Biochemist: A phenylalanine on a loop of the target, the Brevibacillus adaptor protein MecA, has several binder side chains gathered around it. What are the sequences?

The target: MKMEISDNRIISIFVPESELTERGYDQNNHEATLSIINHLIDEALLFAESTQAFPAMDMPSRTEVAFVPSQGMYITITLLENQAEKTEGNKVVFPESAYSLLHFRDFEYLAFCASKMPERMRSSGKLYVYRDNYILKLQESDFPLAEDYQNAVSIVTEYATRQADTTAEVLDTYGKVLFEKDAFLEIARLFPC

The starting 63-residue minibinder: GRAVEVDISLAGYNRRGQLLRRLQVTRREVFDDGSEIWPINIYVFADITDEEAERLVAEARRR

Here is the predicted structure of the unmutated complex.
């Protein structure tokens, strides 16, 4: 197992397949696999606390785990300072993850973009109509990996007219929502190219 | 959809003496080539009630 910390916020772990086997990894046993992942996350957070002198165990985080056959398991833990706060009236909300807003004047470009989206990135996207534009919101939390989010934004940017000059709050208040979630999947299903 | 596992547990106390709860949201996706992806989000909340915790779990299952 190799473990690294970068930018004091990103913990990268690689576990070779042989070591996973020694730890009891079984692709057909979700509970065993999840137990291994949780132990590795805890080890990483303790390592971060011991080397970086900050309370990593008390911090929210986003973890991406990718098992690659014949290689092993890649784990990336990103420590976040953003967290939900308790407010008056007992309202508690999740922190917003990063997002991008991308404009399309022509629905055909959006439909074509959806047809080019790789399968693992299609369970993402919220589609609005606002001020005669189709506006696609891509939220980082909608993607299995942060790299998938970045790649999806890159793909969409090639077909979009520009980055949005509005906010998600404005769109949620004044926009019309066409697809609340999974916009690429729904568009590809309904409007095949 | 993706199957989602949601767990909420006590995480200890922060420097202000507030009781922390850790909410873990775990997803899994397996692809045709045998690769797997597990996105795991961990949220930390201070001094939330059991009712608030139940609402957070329900909201997490919808995300």

Structural biologist: That is MecA's Phe94, met by the binder's helix and sheet. Nearby, the binder's third strand pairs with MecA's Ser61 to Phe67. All these structures and outcomes are predictions, untested by experiment.

Biochemist: What about the binder mutations Ile37Val, Ile40Tyr and Phe45Ile? The original residues touch MecA's Leu145, Ile41 and Ala84, respectively.

Structural biologist: The modelled interaction gets much weaker, with no reliable placement of the binder. Tyrosine may crowd the paired strands, but any of the three could be responsible.

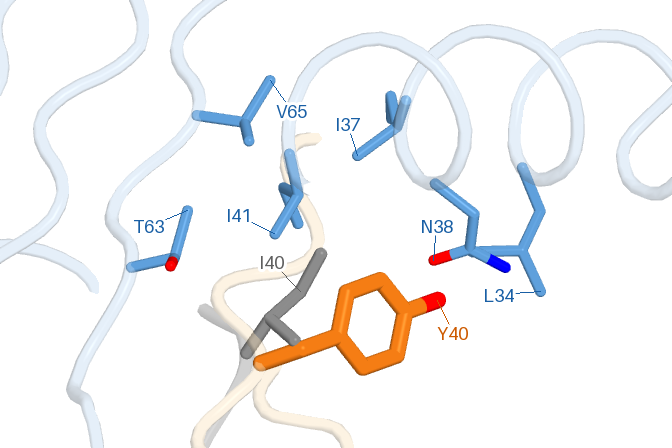
Ile40Tyr on the earlier pose near MecA's Ile41 and Thr63, with the old side chain gray, the new one orange and target residues blue. Dashes in these pictures mark polar contacts in a single prediction; the text counts only contacts that most of the models share.

Biochemist: And Pro39Tyr, Thr49Ser and Ala60Ser? Pro39 rests on MecA's Pro144, Ala60 on its Phe94, and Thr49 has no lasting contact.

Structural biologist: The modelled interaction is far weaker, and the binding position uncertain. Serine's hydroxyl might suit the aromatic ring poorly, though that mutation isn't isolated.

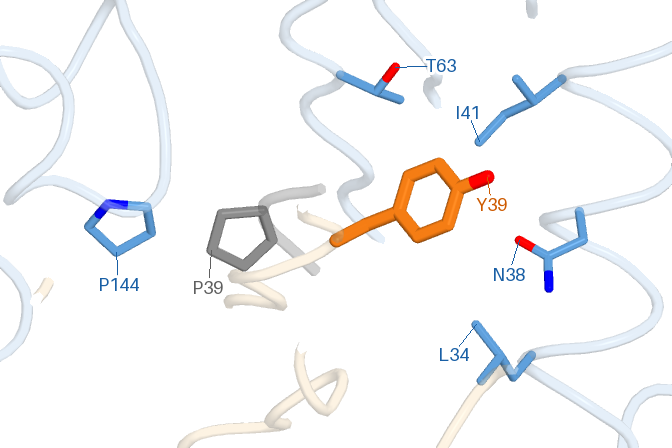
Pro39Tyr on the earlier pose, near MecA's Thr63 and Pro144.

Biochemist: Take Phe31Met, Asn41Leu and Arg55Lys. Phe31 lies against MecA's Arg120, Asn41 grazes its Ser61 and Arg62, and Arg55 hydrogen-bonds to its Asn90 backbone.

Structural biologist: They greatly weaken the modelled interaction, leaving no dependable structure to explain why.

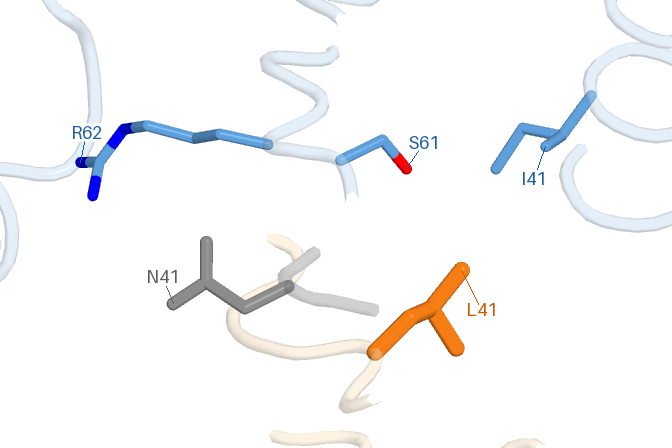
Asn41Leu on the earlier pose, beside MecA's Ser61 and Arg62.

Biochemist: What does Leu56Ile do? That helix leucine contacts MecA's Val92 and Phe94.

Structural biologist: The modelled interaction gets stronger, making this the working design. Isoleucine keeps both contacts and adds MecA's Thr87, while the binder's Phe45 reaches Phe94. Different branching may improve the fit in this setting.

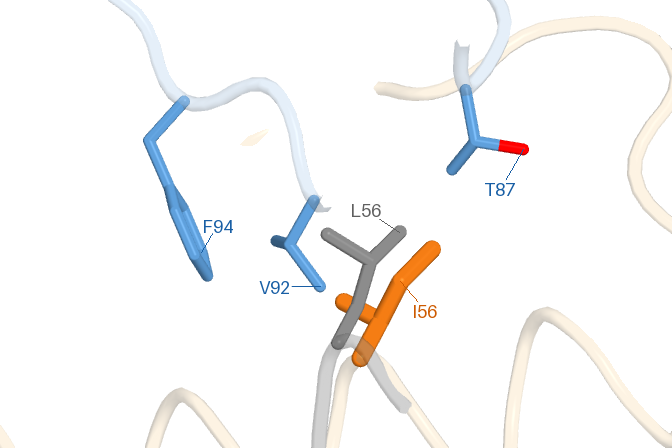
Leu56Ile with MecA's Thr87, Val92 and Phe94.

Biochemist: And Pro39Arg? The proline now only brushes MecA's Thr63 and Pro144.

Structural biologist: The modelled interaction is essentially unchanged, so proline stays. Arginine hydrogen-bonds to the backbone of MecA's Glu140, Ser141, Phe143 and Pro144, but the cost of desolvating and ordering it may cancel the gain.

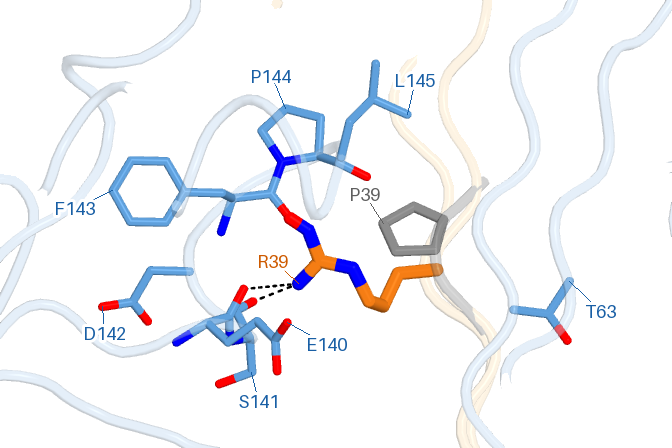
Pro39Arg near MecA's Glu140 to Leu145.

Biochemist: How about Ile42Arg? The isoleucine pairs backbone to backbone with MecA's Ser61.

Structural biologist: Here the modelled interaction weakens sharply, and no trustworthy pose emerges. The charge may be hard to accommodate near hydrophobic residues in this background.

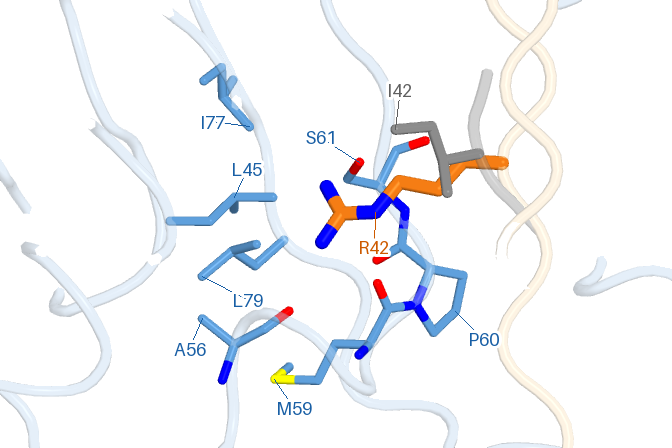
Ile42Arg on the earlier pose, near MecA's Leu45, Met59 and Ser61.

Biochemist: Suppose Pro39Arg and Ile42Arg come together with Ser35Thr, where the serine skims MecA's Phe67 and Pro69.

Structural biologist: The modelled interaction gets stronger, and all three enter the working design. Arg39 forms a salt bridge with MecA's Glu64 and hydrogen-bonds to its backbone around Phe143. Arg42 keeps the strand pairing, lies against MecA's Ile41, hydrogen-bonds to its Asn38 and forms a salt bridge with its Asp42. Neither arginine helps alone, so they may cooperate, though Thr35 could matter despite its faint contacts.

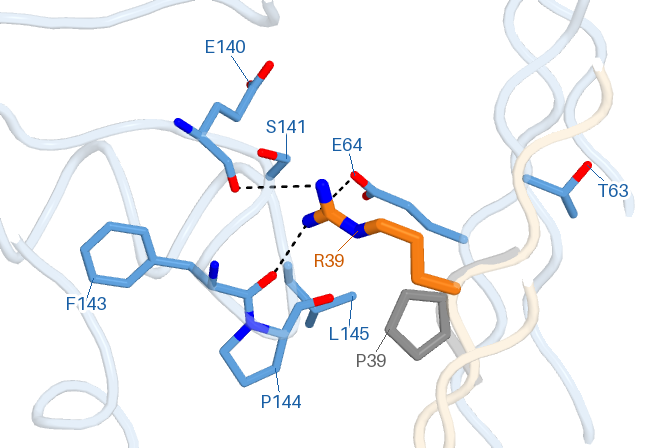
Pro39Arg with MecA's Glu64, Glu140, Phe143 and Pro144.

Biochemist: Consider Arg2Phe, Arg27Glu and Tyr43His. Both arginines hydrogen-bond to target backbone around Asp142, and Tyr43 touches MecA's Ala84, Phe94 and Pro95.

Structural biologist: The modelled interaction gets weaker. Phe2 and Glu27 hold no steady contacts, and His43 trades the tyrosine's partners for a hydrogen bond to MecA's Glu85. Either the lost backbone bonds or the lost ring packing could explain it.

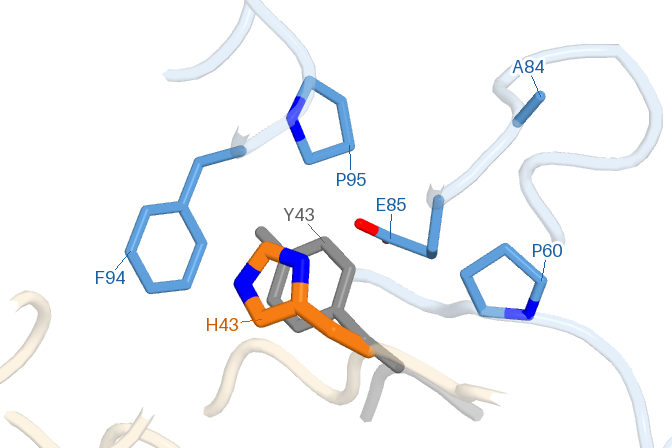
Tyr43His among MecA's Glu85, Phe94 and Pro95.

Biochemist: What of Ala11Leu, Asp47Asn and Ile56Leu? The first two positions have no stable target contact, and Ile56 now touches only MecA's Val92.

Structural biologist: A stronger modelled interaction makes this the working design. Leu56 contacts both Val92 and Phe94, Leu11 grazes MecA's Met57 and Asp58, and Asn47 remains unengaged. The binder's Arg63 gains a salt bridge to MecA's Glu96. No single mutation can take the credit, but the better isomer at 56 may depend on context.

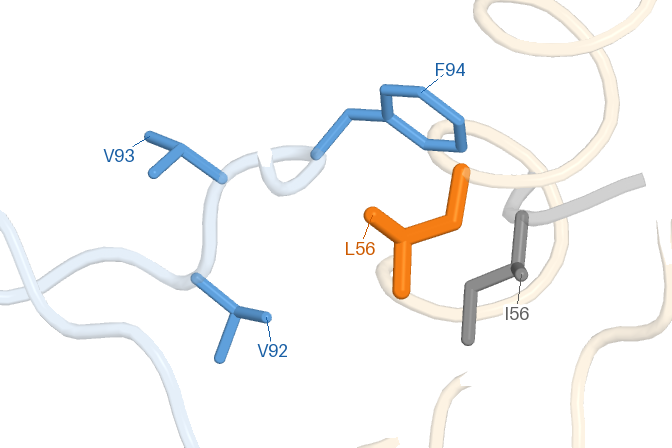
Ile56Leu beside MecA's Val92 and Phe94.

Biochemist: And Ile40Phe? Ile40 rests on MecA's Thr63 and pairs with its backbone.

Structural biologist: That makes the modelled interaction much weaker. The ring reaches MecA's Leu34, Ile37, Ile41 and Val65, but the binder's Arg42 loses its packing on Ile41, and the Glu96 salt bridge goes. Taken with the earlier tyrosine, this suggests an aromatic ring is too bulky here.

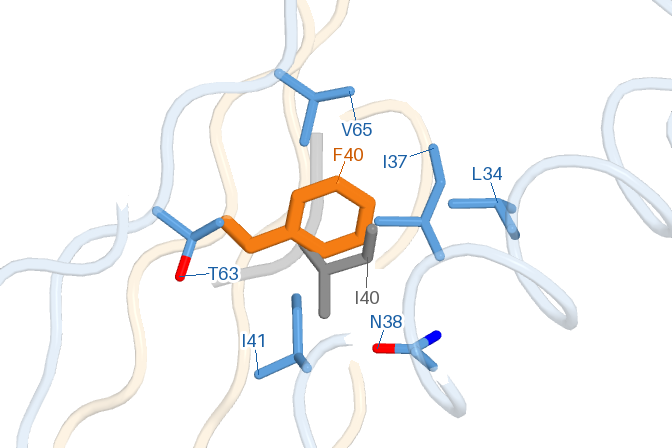
Ile40Phe among MecA's Leu34, Ile37, Ile41 and Val65.

Biochemist: What happens with Glu5Lys, Gln24Ser and Tyr43Glu? Glu5 touches MecA's Leu34, Gln24 hydrogen-bonds to its Asn38, and Tyr43 covers its Phe94 and Pro95.

Structural biologist: The modelled interaction becomes far weaker, and the binder shifts. Lys5 still touches Leu34, but Ser24 loses the hydrogen bond and Glu43 merely grazes MecA's Pro60. Serine is probably too short, and glutamate a poor match for that nonpolar surface.

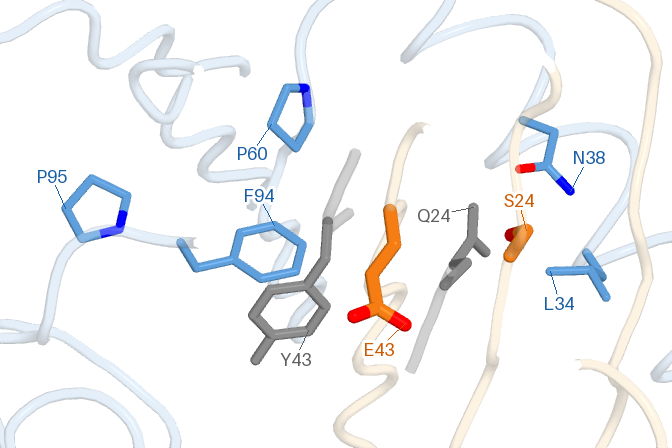
Tyr43Glu and Gln24Ser, with MecA's Asn38, Phe94 and Pro95.

Biochemist: How do Glu5Val, Val44Met and Glu59Ser fare? The old side chains meet MecA's Leu34, Pro60 and Phe94, respectively.

Structural biologist: The modelled interaction stays about level, so none is kept. Met44 spreads across MecA's Asp58 to Pro60, while Val5 hardly reaches Leu34 and Ser59 leaves Phe94. Gains and losses may balance.

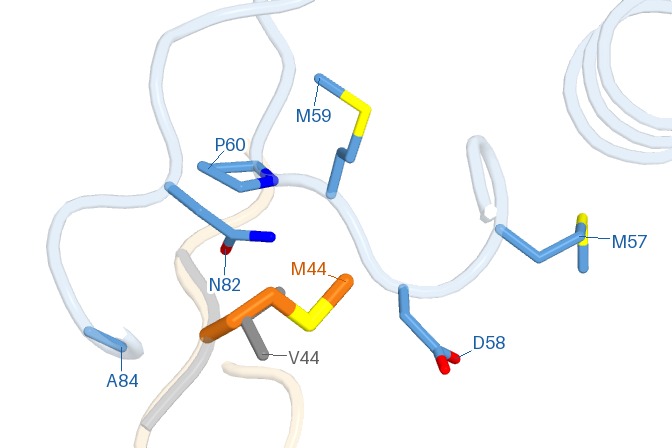
Val44Met against MecA's Asp58, Met59 and Pro60.

Biochemist: And Glu5Asp, Thr35Arg and Asn41Glu? Besides Glu5 on MecA's Leu34, Thr35 skims its Phe67 and Pro69, and Asn41 its Ser61 and Arg62.

Structural biologist: There is no real change in the modelled interaction, and the working design stands. Each replacement keeps similar contacts, suggesting these positions tolerate some polar variation.

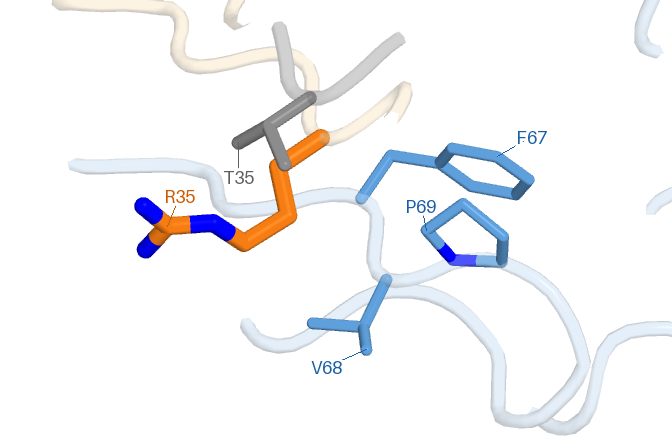
Thr35Arg near MecA's Phe67 and Pro69.

Biochemist: What about Glu5Lys with Asp33Lys and Ile48Val? Glu5 lies on MecA's Leu34, Asp33 brushes its Pro69, and Ile48 contacts its Val92.

Structural biologist: The modelled interaction gets much weaker, without a credible pose. Both designs carrying Lys5 fare badly, unlike those with valine or aspartate, so positive charge there is suspect, though never isolated.

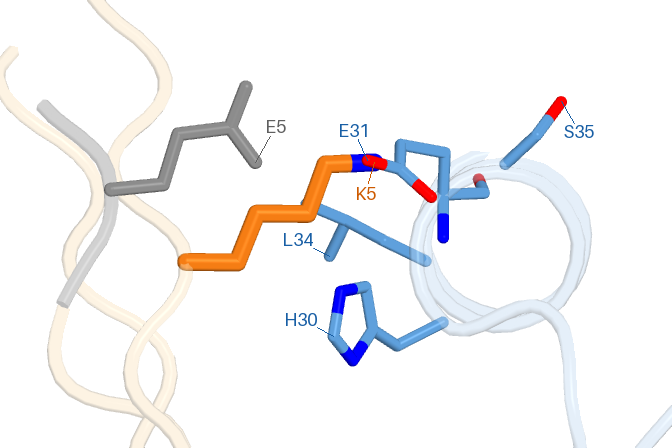
Glu5Lys on the earlier pose, near MecA's His30, Glu31 and Leu34.

Biochemist: Take Leu11Tyr, Trp38Val and Phe45Ala. Leu11 grazes MecA's Met57 and Asp58; Trp38 spans its His30, Thr33, Leu34, Ile37 and Val65; Phe45 meets its Val92 and Pro95.

Structural biologist: A far weaker modelled interaction results, with the binder displaced. Val38 retains only Ile37 and Val65, while Tyr11 and Ala45 lack steady contacts. Removing two large rings probably leaves hydrophobic surfaces unfilled.

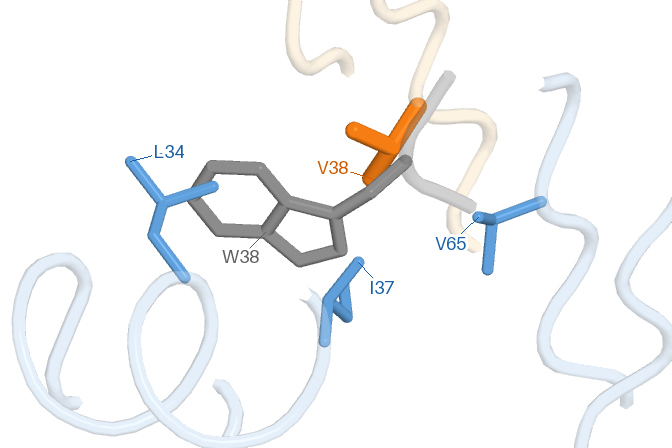
Trp38Val with MecA's Leu34, Ile37 and Val65, the old binder laid onto the new pose.

Biochemist: Which design comes out best overall?

Structural biologist: The one carrying Ala11Leu, Ser35Thr, Pro39Arg, Ile42Arg and Asp47Asn, with leucine restored at 56. Its modelled interaction is far stronger than the start's, and its interface is confidently predicted.

Its sequence: GRAVEVDISLLGYNRRGQLLRRLQVTRREVFDDGTEIWRINRYVFANITDEEAERLVAEARRR

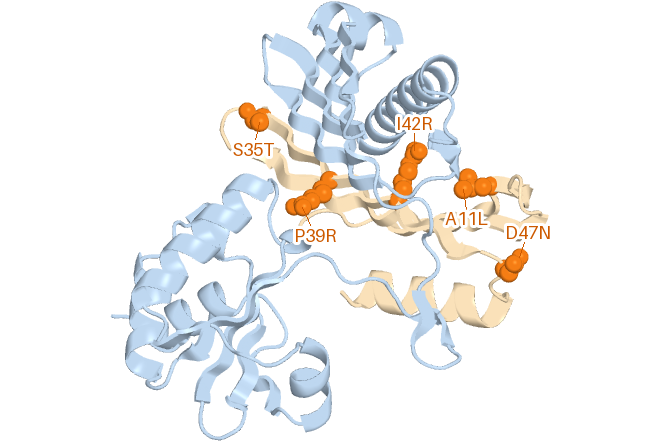
The final complex, with MecA pale blue, the binder pale orange and side chains differing from the start as orange spheres.

Biochemist: So what does MecA want from a binder?

Structural biologist: The predictions favor a strand paired with MecA's Ser61 to Phe67, carrying a large aromatic at binder position 38 and a compact aliphatic at 40. They favor arginines at 39 and 42, introduced together alongside Thr35, to reach MecA's Glu64 and Asp42. The binder's Tyr43, Phe45 and a branched hydrophobe at 56 cover MecA's Val92 to Pro95, while Gln24 reaches its Asn38. They disfavor an aromatic at 40 or Arg42 on its own and, less certainly because the mutations come in groups, lysine at 5 or smaller side chains at 38, 43 and 45.